Nanobody design against a PPOX class F420-dependent oxidoreductase

The target, a PPOX class F420-dependent oxidoreductase from Halobacteria, possibly one domain of it: MASIPVEFQDLFERGAPVQLATVLPDGMPHVTPVFAEYDGEHVLFNTMRGRRKERNIRNNPNVGVSVTDPDDPYRYLSISGEVVGVTEDGAVEHVHHIARKFMDVPEYPNLDDEPNPRVVVRIRPVQVRAIDEPERSD

The starting nanobody, numbered sequentially like the target: QVKLEESGGGLVQAGGSLRLSCAASGSVSSIRAVGWFRQAPGKEREFVADIEWISGNTYYADSVKGRFTIYRDNYKNTVYLQMNSLKPEDTAVYYCNAEMVEPLLDYWGQGTQVTVSS

All structures and binding outcomes here are computed predictions, and none has been measured.

Step 1. What do L104V and D106S, both in the binder's CDR3, do to the starting design?

Result: The modelled interaction gets weaker, so the start remains the running best. L104 originally packs against target F35, V95 and Y108, with backbone hydrogen bonds to R51, Y108 and R118. Binder D106 forms a salt bridge with target R51 and a backbone hydrogen bond to N110. Valine has less reach and serine has no charge, so either could be responsible, but the variant cannot be placed reliably.

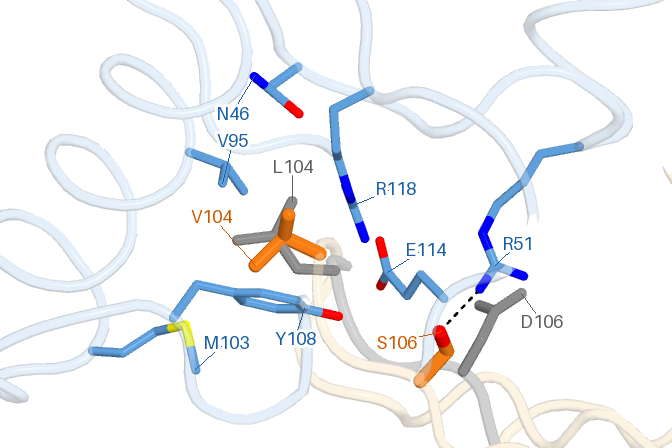
L104V and D106S near target R51, V95, Y108 and R118, with old side chains gray, new ones orange and target residues blue. Only one of the repeated predictions is pictured each time, with dashes for its possible hydrogen bonds; the text follows the consensus of the predictions, so the two can differ.

Step 2. How does the binder fare with P103Y and L104K in CDR3?

Result: The pair is predicted to diminish binding greatly and is dropped. P103 normally rests on target P33 and F35. Tyrosine gives up proline's rigidity, while lysine brings a positive charge to a largely nonpolar patch bordered by target arginines. Both may hurt, though the new binding geometry is uncertain.

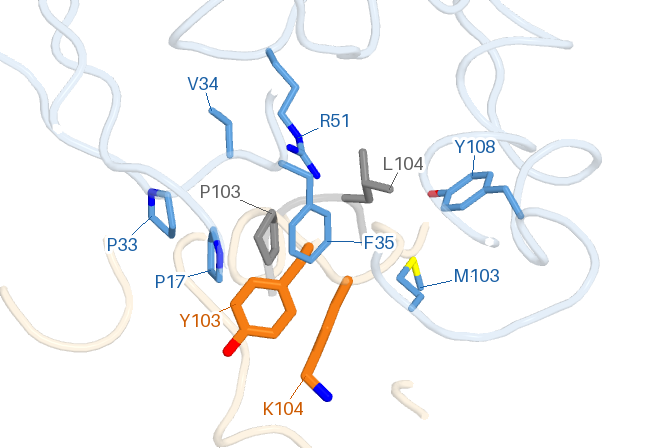
P103Y and L104K laid onto the earlier design's pose, beside target P33, F35, R51 and Y108.

Step 3. What happens with L104F and L105P in the same loop?

Result: These changes are predicted to destabilize the complex severely and are discarded. The backbone of L105 hydrogen-bonds to target R51, and proline could bend it out of position. Phenylalanine may also crowd the space that leucine fills at 104. No dependable pose is available to check either idea.

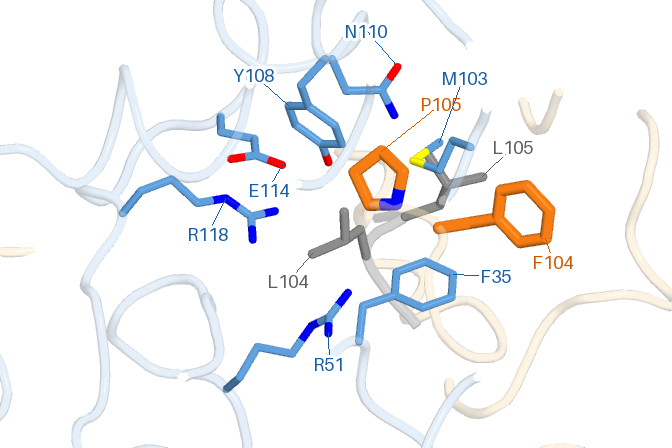
L104F and L105P laid onto the earlier design's pose, near target F35, R51, Y108 and R118.

Step 4. What does reversing a CDR3 charge with E99R do?

Result: Predicted binding diminishes, and E99 stays. This glutamate lies against target R51, so an arginine plausibly turns attraction into repulsion. The model is unsure where the variant sits.

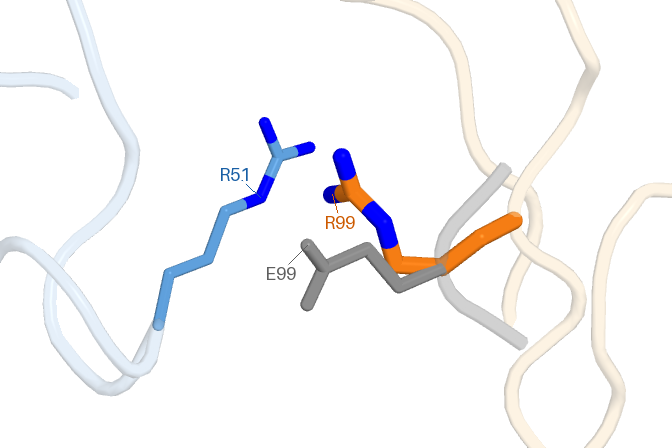
E99R beside target R51.

Step 5. What is the effect of Y59W in CDR2 together with P103F in CDR3?

Result: The modelled interaction weakens, and neither is kept. Y59 packs against target L24 and R52, and P103 against target P33 and F35. Larger rings might fit these surfaces poorly, but the pose is unresolved and the two effects cannot be separated.

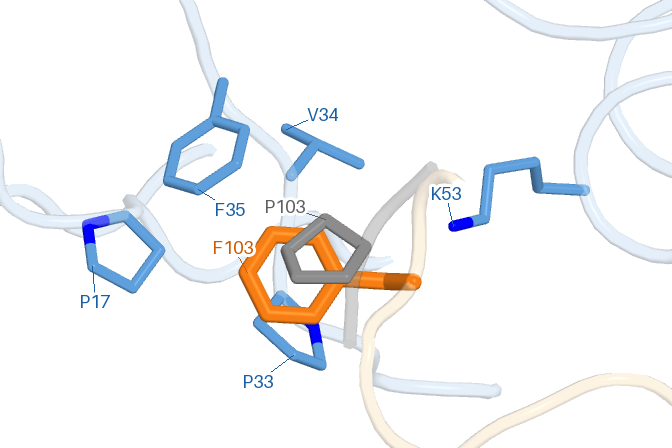
P103F with target P17, P33, V34, F35 and K53.

Step 6. How do two aromatics in CDR3, P103W and L104F, compare with the running best?

Result: The modelled interaction is far weaker, and the pair is rejected. Both original residues touch target F35, and two bulky neighbors may overfill that space. Their contacts cannot be assigned with confidence.

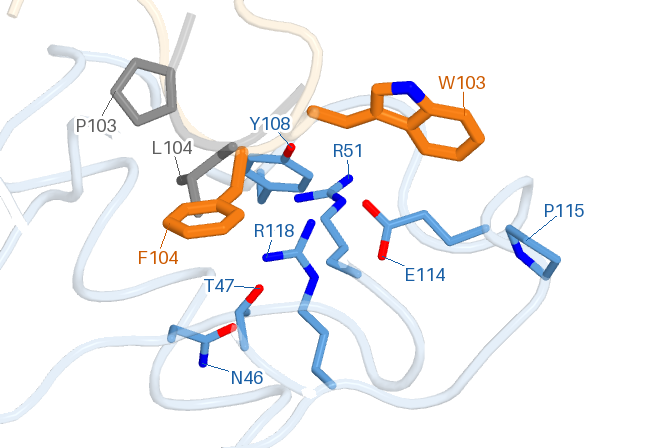
P103W and L104F with target N46, R51, Y108 and R118.

Step 7. What does L104F do alone?

Result: It is predicted to diminish binding, so leucine stays. Although no trustworthy pose emerges, hydrophobicity alone seems insufficient beside target F35, V95 and Y108, and shape probably matters too. The loss is smaller than in steps 3 and 6, suggesting that L105P and P103W each add a cost there.

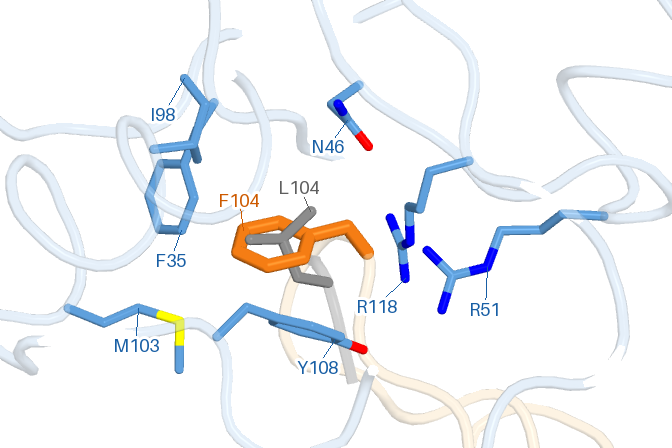
L104F among target F35, I98, M103 and Y108.

Step 8. What follows from Y107Q at the end of CDR3?

Result: Predicted binding is essentially unchanged, and the running best keeps Y107. Tyrosine and glutamine both only graze target N110, so this side chain appears to contribute little.

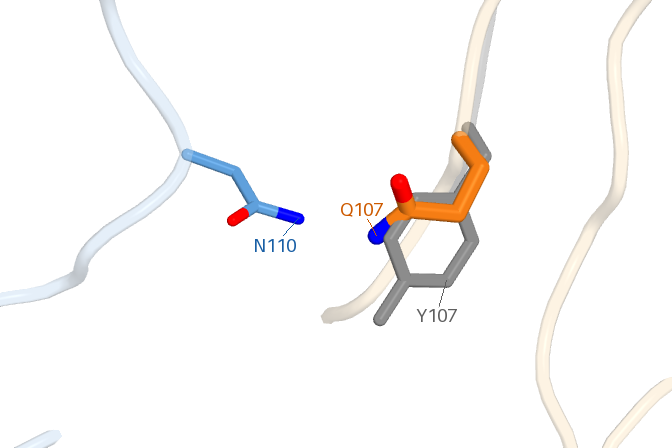
Y107Q next to target N110.

Step 9. What does E102H in CDR3 do?

Result: It is predicted to boost binding, and this design becomes the running best. E102 has no lasting contact with the target, and histidine only brushes target R51. The contacts do not explain the gain, which might come from loop shape or overall charge.

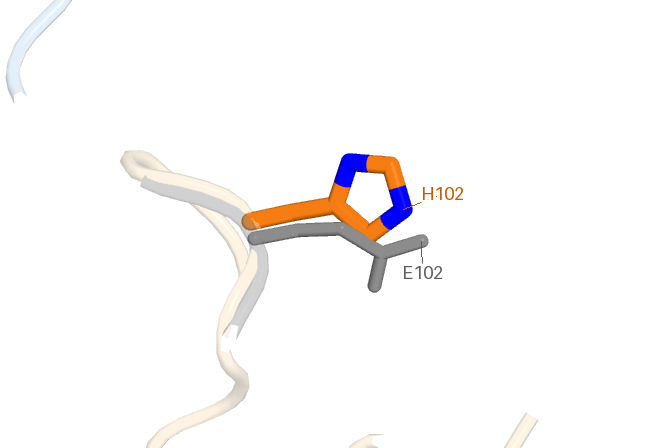
E102H, with no target residue close enough to be drawn.

Step 10. How does the running best respond to L104E in CDR3?

Result: The change is predicted to destabilize the complex greatly and is not kept. Glutamate leaves leucine's partners, target F35, V95, I98 and Y108, keeping a backbone hydrogen bond to the last. It turns toward target N46 and T47 and forms salt bridges with R51, K53 and R118. Meanwhile, binder P103 and L105 lose their backbone hydrogen bonds to target R51, and D106 loses its bond to target N110. The new ion pairs apparently cannot repay the lost packing and backbone bonds.

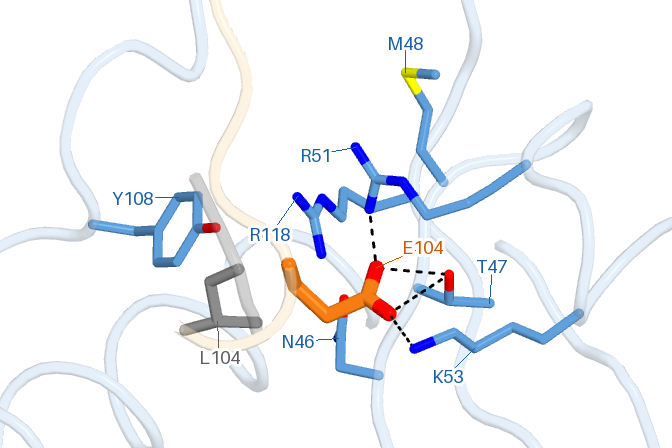
L104E among target N46, T47, R51, K53 and R118.

Step 11. What happens when H102E restores glutamate and L105S is added in CDR3?

Result: The modelled interaction gets weaker, and both are set aside. E102 now lies against target F35 and M103, and binder L104 gains contacts with target R51 and A99. However, serine only skims the surface where L105 packs on target Y108 and bonds through its backbone to R51. That loss may matter, though undoing step 9 could suffice.

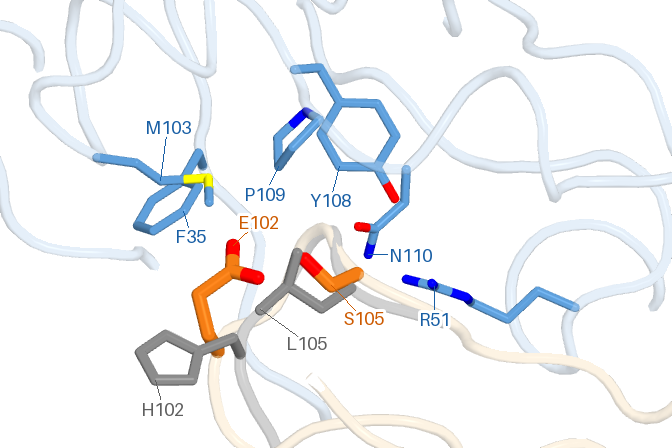
H102E and L105S with target F35, R51, M103 and Y108.

Step 12. What do M100L and L105Y in CDR3 do together?

Result: They are predicted to stabilize the complex and enter the running best. Position 100 loses a faint contact with target R51. Y105 gives up leucine's backbone bond to R51 but spreads its ring across target Y108 and N110.

The wider interface shifts too. Binder D50 gains a salt bridge with target R55, E99 trades target R51 for a hydrogen bond to H30, and L104 gains a backbone bond to target R51 while leaving V95. Binder P103 loses its bond to target R51. The broader ring may help, but neither change is tested alone.

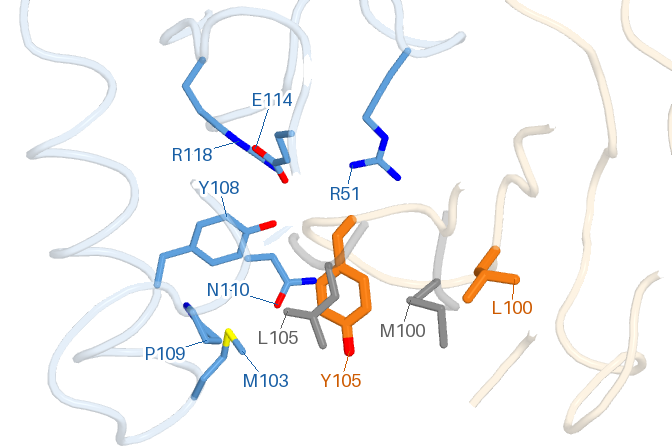
M100L and L105Y near target R51, Y108 and N110.

Step 13. What is the effect of Y59I in CDR2?

Result: The change is predicted to diminish binding, so tyrosine remains. Y59 packs against target L24 and R52 and hydrogen-bonds to D26, whereas isoleucine keeps only L24. Tyrosine's reach and hydroxyl probably both count, and the tryptophan of step 5 also lacks that hydroxyl.

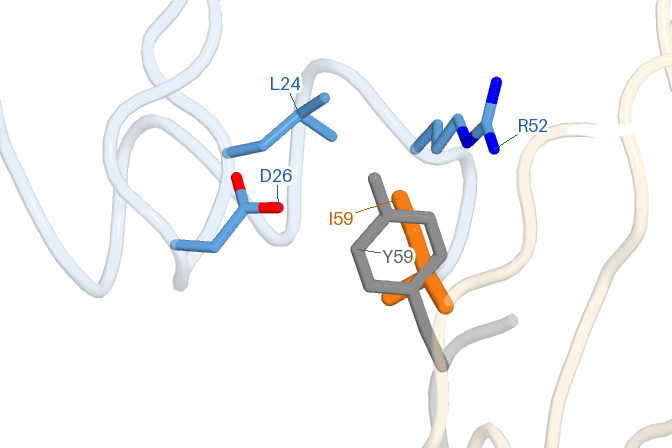
Y59I with target L24, D26 and R52.

Step 14. How does the binder fare with R32Y in CDR1 and E52G in CDR2?

Result: The modelled interaction gets stronger, and both join the running best. Binder R32 touches target T32 and hydrogen-bonds to the backbone of V31, while tyrosine packs on target H30 instead. Glycine removes binder E52's marginal contacts with target L24 and R52.

Elsewhere, binder Y59 settles against target D26 and P103 regains its backbone bond to target R51, while binder Y105 and W108 loosen from target Y108 and M48, respectively. Better ring packing or extra room could explain the gain, which belongs to the pair.

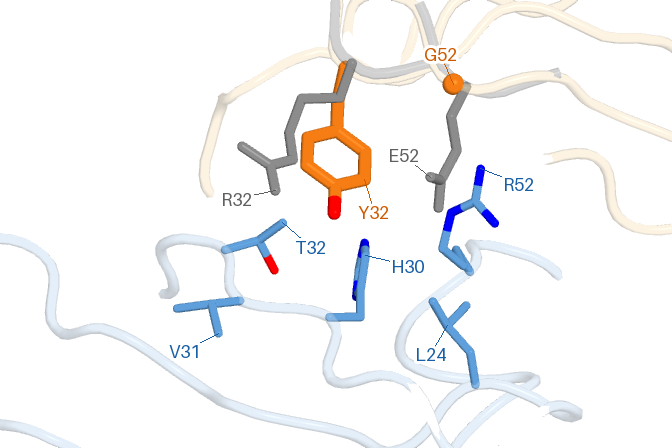
Binder R32Y and E52G with target L24, H30, V31, T32 and R52.

Step 15. What does V101W in CDR3 do?

Result: It is predicted to destabilize the complex, and valine stays. V101 sits against target P33, but tryptophan makes only glancing contact with P33 and V31. The large ring seems unable to settle where the compact side chain fits.

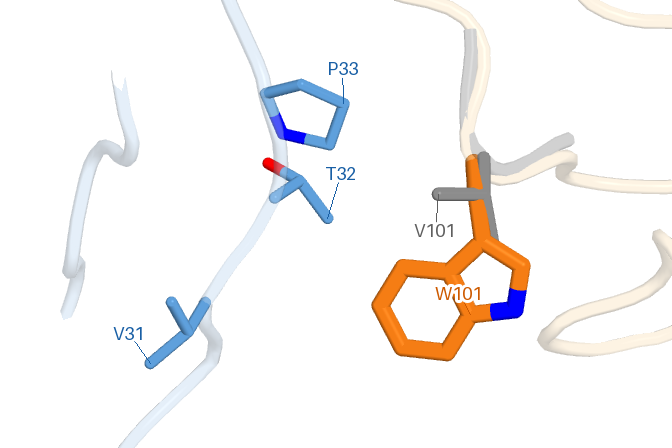
V101W beside target V31, T32 and P33.

Step 16. What comes of L100Y and Y105W in CDR3?

Result: Predicted binding holds about level, and the running best is unchanged. Either residue at 100 just grazes target R51. Y105 touches the target only lightly in this design, while tryptophan packs on target M103, Y108 and N110 and makes a backbone bond to R51. These added contacts bring no evident net gain.

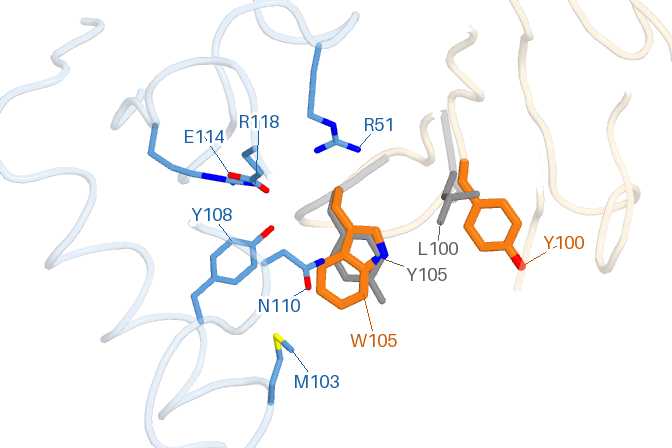
L100Y and Y105W near target R51, M103, Y108 and N110.

Step 17. What does shortening a CDR3 side chain with E99D do?

Result: It is predicted to boost binding and is carried forward. E99 hydrogen-bonds to target H30 and forms a salt bridge with target R52, whereas aspartate only brushes R52. However, binder V101 gains packing on target T32, and Y105 returns to target Y108. The shorter side chain may let the loop sit better while preserving its negative charge.

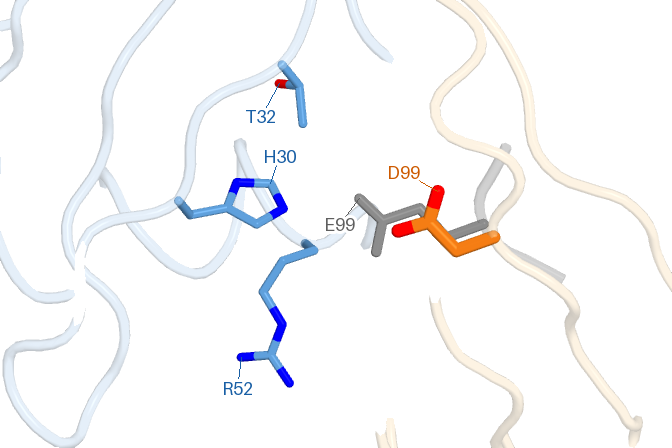
E99D with target H30, T32 and R52.

The design from step 17 is the best overall, carrying R32Y, E52G, E99D, M100L, E102H and L105Y. Its interface is modelled with confidence, and it is predicted to bind far more strongly than the start.

Final sequence: QVKLEESGGGLVQAGGSLRLSCAASGSVSSIYAVGWFRQAPGKEREFVADIGWISGNTYYADSVKGRFTIYRDNYKNTVYLQMNSLKPEDTAVYYCNADLVHPLYDYWGQGTQVTVSS

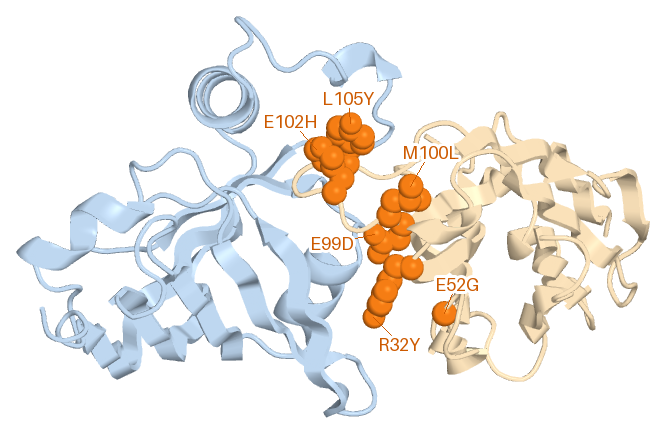
The final complex, with the target pale blue, the binder pale orange and side chains that differ from the start as orange spheres.

What does this target want from a binder? The predictions favor a closely fitted CDR3. Binder L104 packs against target F35, I98 and Y108, P103 covers target P33 to F35, and compact V101 meets target T32 and P33. The backbone from 102 to 105 hydrogen-bonds to target R51, which also pairs with binder D106. Histidine is favored over glutamate at 102, aspartate is favored at 99, and an aromatic at 105 appears to suit target Y108 and N110.

Outside CDR3, the models favor tyrosine at 59 against target L24, D26 and R52, and tyrosine at 32, on target H30, together with glycine at 52. Acidic binder D50 pairs with target R52 and R55, and E44 with target R49. These two and the framework contacts of binder F37, R45, F47 and W108 are not varied here.

The predictions argue against glutamate or phenylalanine at 104, arginine at 99, isoleucine at 59 and tryptophan at 101. Aromatics at 103, valine or lysine at 104, proline or serine at 105, serine at 106 and tryptophan at 59 also look unfavorable, though they are tried only in pairs. Across these models, preserving the loop's packing and backbone bonds seems to matter more than adding bulk or salt bridges.